# Editing a nanobody against a halobacterial TrmB domain

The nanobody covered a helical face of its target, a TrmB N-terminal domain-containing transcription regulator from Halobacteria, and reached onto a neighbouring loop. This surface combined exposed tyrosines with basic and acidic side chains. All structures and binding effects below are a model's predictions, not measurements.

Target sequence: MTGEADNRAREEAIEQLTELGLGLYAARTFVGLTVLSRGTAVEVSRTTDVPRTRVYDAVEELSEAGLVAIEESTPKRFTPVGGDEAADLLLERYESRVETLRAALSTVEGEHDRS

Starting nanobody (VHH, 118 residues): QVQLVETGGGLVQPGGSLKLSCAASGSSISTFGLGWYRQAPGKQRELVATMARRGLAFSEDSVKGRFTISRDNAKNTVYLQMNSLKPEDTAVYYCNAPDPDYPDVDYWGQGTQVTVSS

A model of the two together, with the target as the first chain:
């Protein structure tokens, strides 16, 4: 693996994660953690250029999405889920959003029929 | 926009405790990640503790086990409980709220002085 190929893959992953609904700093943090396999806020900040304060918000977002586990060590460590699991979780969320959209549009169409 | 005002600083002996308060106005603190920073004379401002928007709390290694960040949404206030204070904790302590929508914009209080001295 060359450094250019690795950098391109990281940028592509960040782009796709943001298109799937993650905040930019959450996407950068997740990819940074994937590179590290397991990391602290300092290590993530150093790897991604995300400011450390913003890393903590990103980790909270990722943890709520099921994409990162938080280890209660000192310092705290963050472990990302594997790439296949991340893709499955995000697809599930996207499918759920589409179903919500489908139901909402059906209701909107029904407003036309009643007015 | 949020305005932040710190109180609770003062002079305390080594081993003592203080509780800092940061009162917010203009917006609910529930919409912000919150942090406490400190700056000693001649040094750069450093992060001490942070609370993410939905309530996860983190303390930096330098104060681990001694300082605890908390908040009270009803009072729109964030706190820093400081225990087992050491002379190296002497600094101006600042409350900080990064803007959730604008990554280059942070809101800061004026700071409150903490002095740990015998």
């Amino acid at each position: 693996m060359t450094g250019e190929a690795d950098n391109r893959a990281r940028e592509e992953a960040i782009e796709q994660l943001t298109e799937l609904g993650l905040g930019l700093y959450a996407a950068r943090t997740f990819v940074g953690l994937t590179v590290l396999s397991r990391g602290t806020a300092v290590e993530v900040s150093r790897t991604t250029d995300v400011p450390r304060t913003r890393v903590y918000d990103a980790v909270e977002e990722l943890s709520e999405a099921g994409l990162v586990a938080i280890e209660e060590s000192t310092p705290k460590r963050f472990t990302p889920v594997g790439g296949d699991e991340a893709a499955d979780l995000l697809l599930e969320r996207y499918e759920s959003r589409v179903e919500t959209l489908r139901a909402a549009l059906s209701t909107v169409e029904g407003e036309h029929d009643r007015s | 926009q949020v305005q932040l005002v710190e109180t609770g600083g003062g002079l305390v002996q080594p081993g003592g405790s203080l509780k800092l308060s940061c009162a917010a106005s203009g917006s609910s603190i529930s919409t912000f990640g919150l942090g406490w920073y400190r700056q000693a004379p001649g040094k750069q401002r450093e992060l001490v503790a942070t609370m993410a928007r939905r309530g996860l709390a983190f303390s930096e290694d330098s104060v681990k086990g001694r300082f605890t960040i908390s908040r009270d949404n009803a009072k729109n206030t964030v706190y820093l409980q400081m225990n087992s204070l050491k002379p190296e904790d002497t600094a101006v302590y600042y409350c900080n709220a990064p803007d959730p929508d604008y990554p280059d914009v942070d809101y800061w209080g004026q700071g409150t002085q903490v002095t740990v001295s015998s």

Numbering is sequential along each chain rather than by an antibody scheme. Residues belong to the binder unless marked as the target's. Each design was compared with its parent sequence, the best one up to that point.

## 1. P103I+D104G

In CDR3, P103 lay against target Y25 and its backbone hydrogen-bonded to target R54, which D104 only grazed. The predicted outcome for engagement of the target was a loss, and the starting sequence stayed. The complex could not be modelled reliably. Trading a proline and gaining a glycine may have loosened the loop.

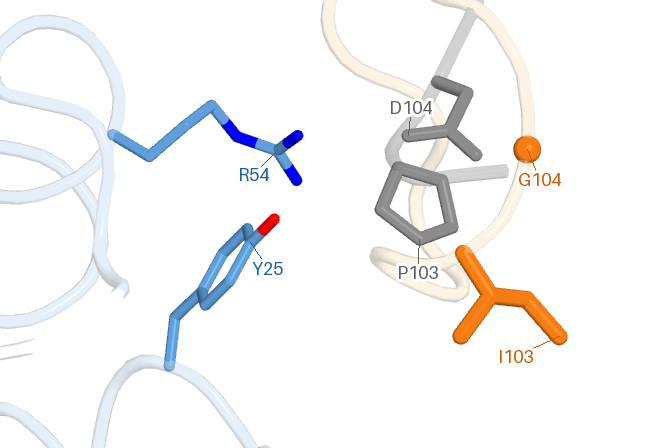
P103I+D104G near target Y25 and R54, with old side chains gray, new ones orange and target residues blue. Dashes in these pictures mark polar contacts in a single prediction; the description keeps to bonds found in a majority of the models.

## 2. R54Q+P103F+V105D

In CDR2, R54 contacted target E60 and formed a salt bridge with target E64. P103 met target Y25 and R54, and V105 brushed the latter. Following these edits, the modelled complex was less stable, and they were dropped. No dependable binding geometry emerged. Glutamine's inability to form the salt bridge was one possible cause.

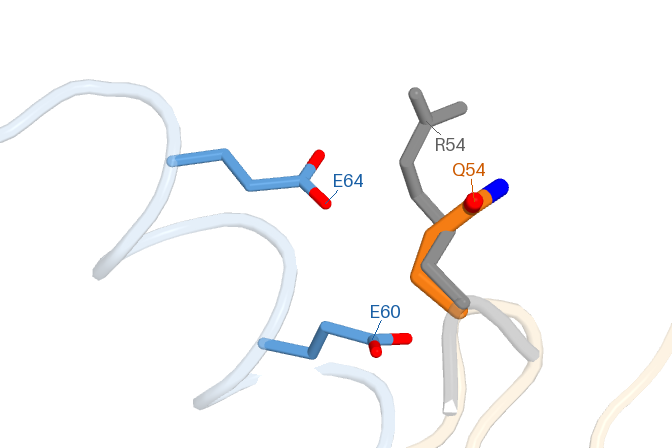
R54Q beside target E60 and E64.

## 3. T50D+A57S

In CDR2, T50 rested on target Y56, while A57 skimmed target K76. With both edits in place, the target was predicted to be engaged worse than by the parent sequence, which was retained. The binder's placement was uncertain. Burying a carboxylate against the tyrosine ring was probably costly.

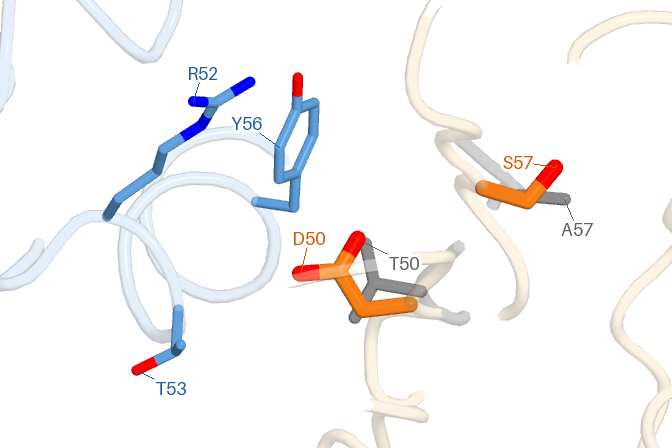
T50D+A57S with target R52, T53 and Y56.

## 4. N96L+P103Y

N96 in CDR3 made marginal contact with target T53, and P103 touched target Y25 and R54. Swapping in leucine and tyrosine gave a stronger predicted binder, which became the parent sequence.

L96 settled against target T53. Y103 kept the backbone hydrogen bond and spanned target L24 and Y25, while L56 reached target I70. Broader nonpolar contact plausibly helped, although phenylalanine at 103 had accompanied a loss in design 2, so a ring alone was no guarantee.

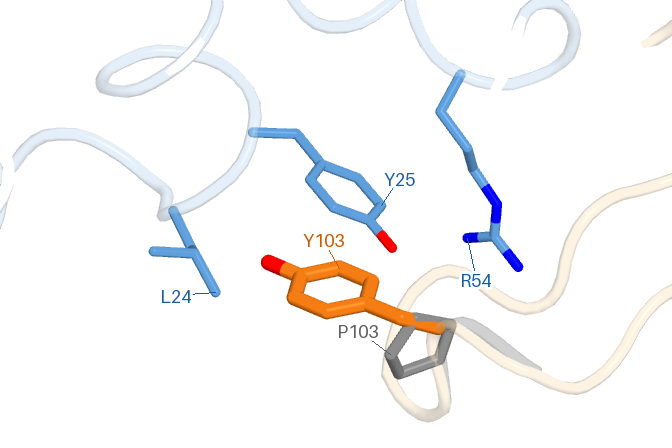
P103Y with target L24, Y25 and R54.

## 5. T50V+R54K+F58D

T50 touched target Y56, R54 engaged target E60 and E64, and F58 lay across target Y56, K76 and F78. According to the model, these CDR2 edits likely enhanced binding by a large margin, and all were carried forward.

V50 and K54 preserved their predecessors' contacts. D58 gave up target F78 but touched target P75 and hydrogen-bonded to target Y56 and the backbone of target K76. A52 and L56 closed in on target Y56, and L56 also reached target V59, while framework E60 lost its hydrogen bond to that tyrosine. A closer fit around the ring may explain the gain, though no edit was isolated.

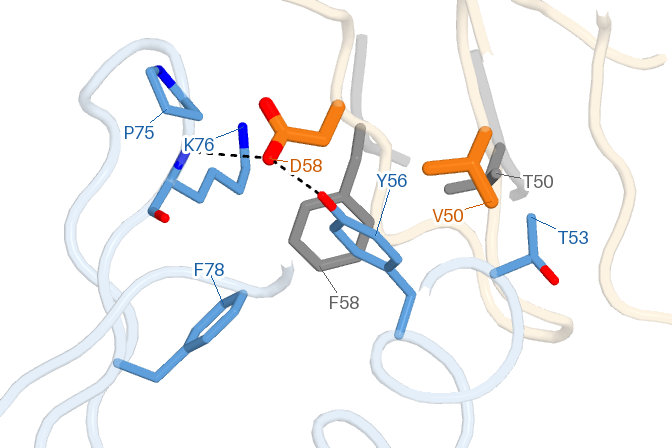
F58D and T50V among target T53, Y56, P75, K76 and F78.

## 6. P98A+Y102D

Both CDR3 residues met target R54, P98 by packing and Y102 through a backbone hydrogen bond. Computationally, this binder bound comparably to the parent sequence, which stayed.

A98 kept the contact, whereas D102 only grazed the arginine. Y37 and V50 made new interactions with target T53, but R53 and A57 lost backbone hydrogen bonds to target E60 and K76, respectively. Neither original side chain appeared essential.

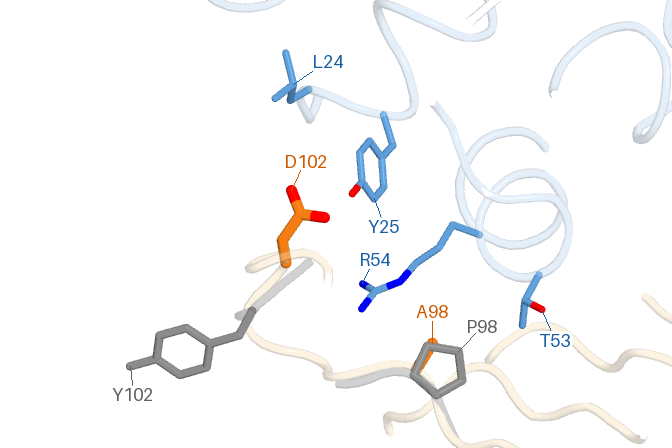
P98A+Y102D with target L24, Y25, T53 and R54.

## 7. K54R+Y103V+D106Q

K54 paired with target E64, Y103 touched target L24, Y25 and R54, and D106 formed a salt bridge with target R54. The computed result for target engagement was a loss, and the edits were discarded.

R54 reproduced the lysine's contacts, but V103 retained only target Y25 and Q106 had no steady partner. V50 replaced L96 against target T53. The weakened CDR3 hold on target R54 seemed the likeliest cause.

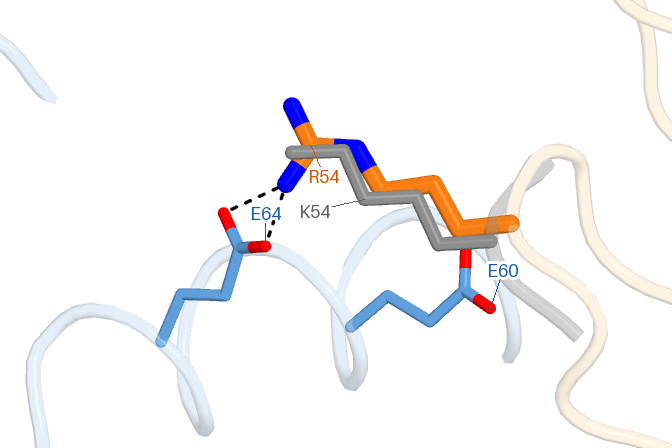
K54R beside target E60 and E64.

## 8. V50K+R53H+K54N

V50 rested on target Y56, the R53 backbone hydrogen-bonded to target D57 and E60, and K54 engaged target E60 and E64. After these edits, the predicted complex was far less stable, leaving the parent sequence unchanged. The model could not place the binder with confidence. Positive charge had moved from beside the acidic patch to a snug site at the tyrosine, which probably suited neither location.

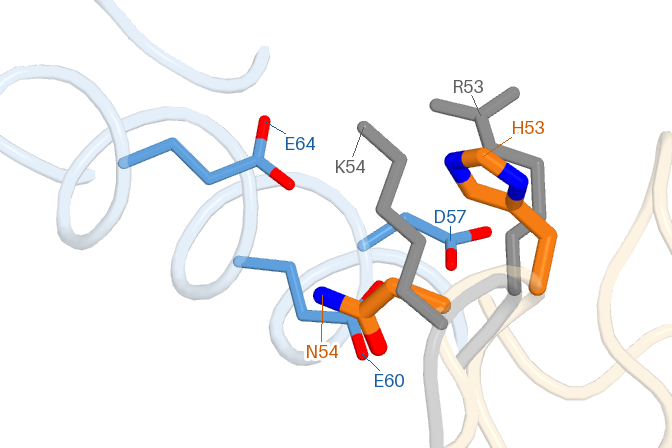
R53H and K54N, laid onto the earlier design's pose, with target D57, E60 and E64.

## 9. L96N+P98R+Y102D

L96 touched target T53, while P98 and the Y102 backbone met target R54. With these edits, the target was engaged better in the model than by the parent sequence, and this design took its place.

R98 lay along target T53 and R54 and formed a salt bridge with target D57, despite the nearby like charge. N96 and D102 made little or no contact. V50 gained target T53, while Y37, L47 and A52 shed packing contacts. Since Y102D had also appeared in the neutral design 6, the new salt bridge was the likelier explanation, although L96N was not tested separately.

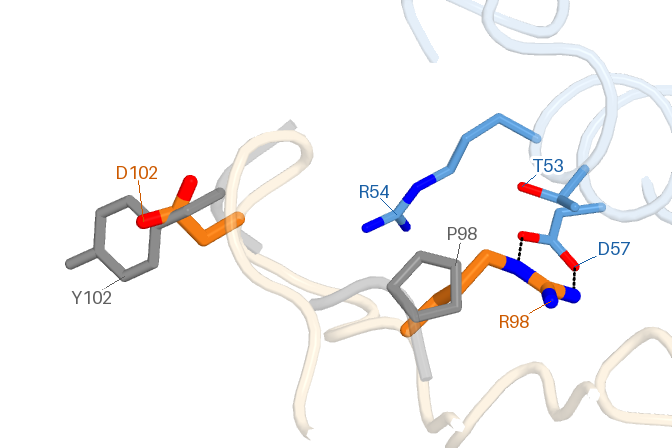
P98R and Y102D with target T53, R54 and D57.

## 10. V50H+R53Y+K54Y

V50 sat against target T53 and Y56, the backbones of R53 and K54 bonded to target E60, and K54 paired with target E64. Substituting the three rings produced a much weaker predicted binder, which was set aside. Its docking was unresolved. Crowding at position 50 and the loss of positive charge facing the glutamates were plausible causes.

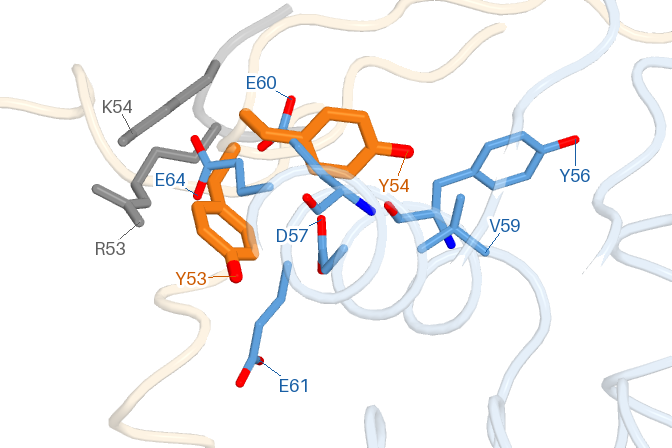
K54Y and R53Y, laid onto the earlier design's pose, with target Y56, D57, V59, E60, E61 and E64.

## 11. V50T+K54R+R98D

V50 touched target T53 and Y56, K54 paired with target E64, and R98 paired with target D57. The model indicated that these edits likely diminished binding sharply, so none was kept.

T50 lost target T53, R54 maintained the lysine's contacts, and Y37, L47 and A52 regained packing. D98 formed a salt bridge with target R54 but sat close to target D57, and D106 lost its own bridge. The aspartate apparently displaced an existing ion pair while adding repulsion.

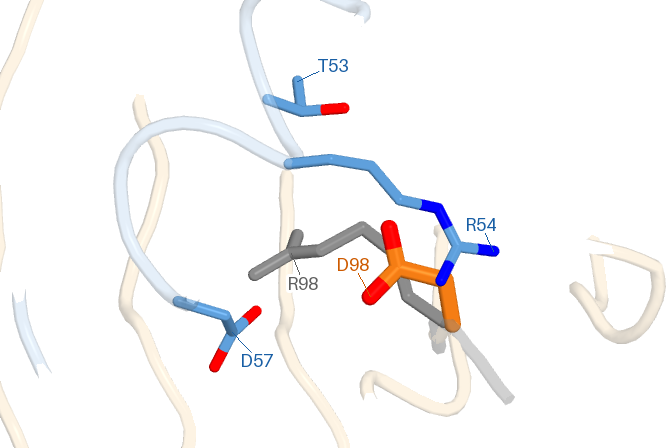
R98D with target T53, R54 and D57.

## 12. A52G+R98D

A52 in CDR2 rested on target E60, and R98 contacted target T53, R54 and D57. In the computation, this binder compared very unfavorably with the parent sequence, which was retained.

G52 barely reached the helix, and D98 merely lay against target R54. R53 took over the salt bridge to target D57, but D106 again lost its bridge and K64 left target T74. Two large losses sharing R98D implicated that edit without isolating it.

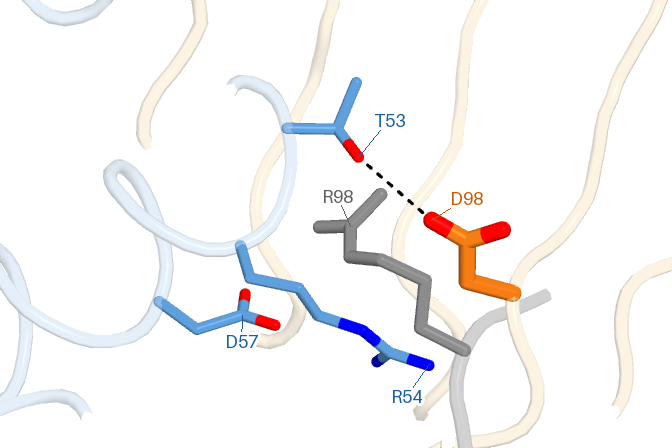
R98D near target T53, R54 and D57.

## 13. F32Y+A57T

F32 in CDR1 had no steady target contact, and A57 only skimmed target K76. The predicted effect on engagement was essentially no change, and the parent sequence stayed. Both new residues remained peripheral, which probably explained the tolerance. Added contacts between Y103 and target L24 brought no evident benefit.

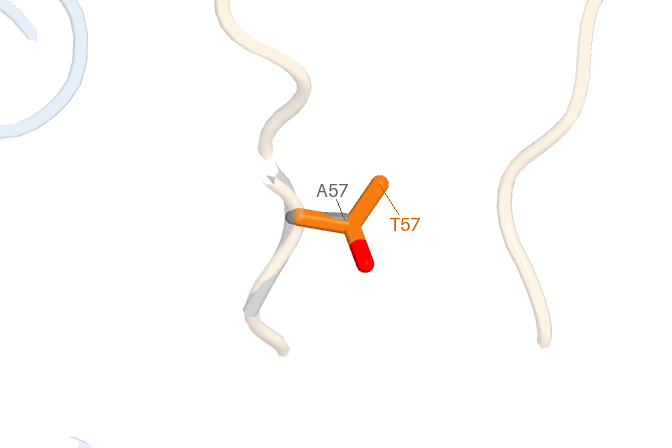
A57T, with no target residue close enough to be drawn.

## 14. G33E+A52F

G33 in CDR1 lay at the edge of target D57, and A52 touched target E60. Following these edits, the computed complex was much less stable, and both were rejected. No trustworthy arrangement was found. Glutamate may have repelled target D57, and phenylalanine may have been too large to fit against the helix.

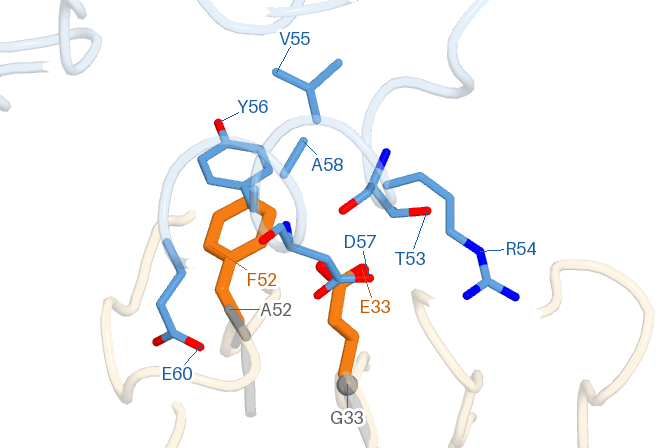
A52F and G33E, laid onto the earlier design's pose, with target T53, R54, V55, Y56, D57, A58 and E60.

## 15. L56P+D102T+V105L

L56 nestled among target Y56, V59, E60, I70 and K76, with a backbone hydrogen bond to target E60. D102 grazed target R54, to which the V105 backbone bonded. With these edits in place, predicted engagement was far worse than for the parent sequence, which stayed. The binding mode was indeterminate. Proline lacks a backbone NH and leucine's reach, so it probably disrupted both roles of L56.

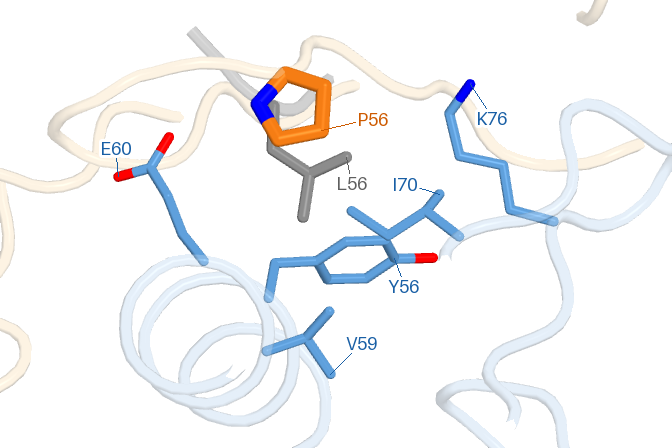
L56P, laid onto the earlier design's pose, with target Y56, V59, E60, I70 and K76.

## 16. D58Y+D99S

D58 hydrogen-bonded to target Y56 and touched target K76, while the D99 backbone bonded to target R54. Exchanging both aspartates left a far weaker predicted binder, and the edits were dropped.

Y58 still touched target Y56, but hydrogen-bonded to target R52 instead and left target K76. S99 kept the backbone bond, while V50 and R98 lost target T53. As design 5 had hinted, position 58 seemed to suit a small acid better than a ring, though lost charge at 99 may also have mattered.

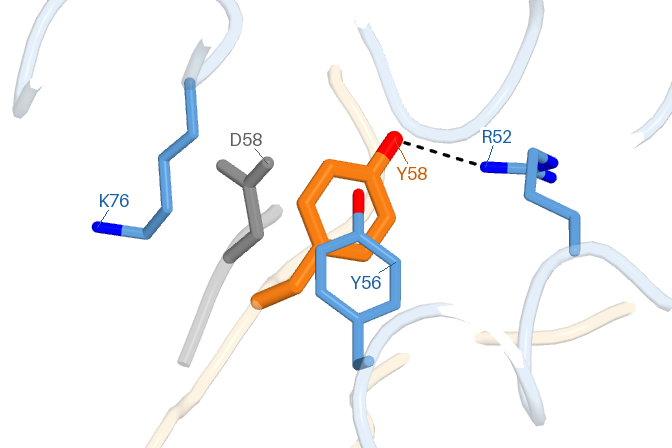
D58Y with target R52, Y56 and K76.

## What the target wants from a binder

Design 9 was the best overall, with a confidently modelled interface and far better predicted binding than the start. It carried T50V+R54K+F58D+P98R+Y102D+P103Y.

Final sequence: QVQLVETGGGLVQPGGSLKLSCAASGSSISTFGLGWYRQAPGKQRELVAVMARKGLADSEDSVKGRFTISRDNAKNTVYLQMNSLKPEDTAVYYCNARDPDDYDVDYWGQGTQVTVSS

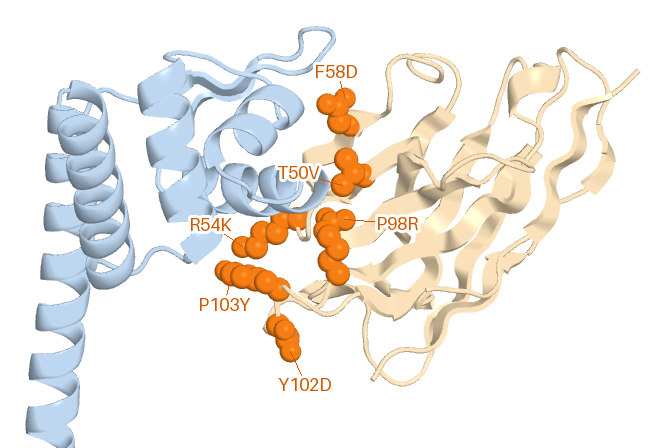
The final complex, with the target pale blue, the binder pale orange and side chains differing from the start as orange spheres.

The predictions favored a close CDR2 fit around target Y56, with valine at 50, alanine at 52, leucine at 56 and a hydrogen-bonding aspartate at 58. The backbone of residues 53–56 held target E60, and a basic residue at 54 paired with target E64. Framework E60 added a salt bridge to target R52.

In CDR3, they favored arginine at 98 for target D57, tyrosine at 103 against target Y25, and aspartate at 106 joining the backbone bonds to target R54.

Because edits came in groups, individual preferences remain inferences. The predictions argued against charge or bulk at 50, a ring at 52 or 58, a neutral residue at 54, proline at 56, and acids at 33 or 98, beside target D57.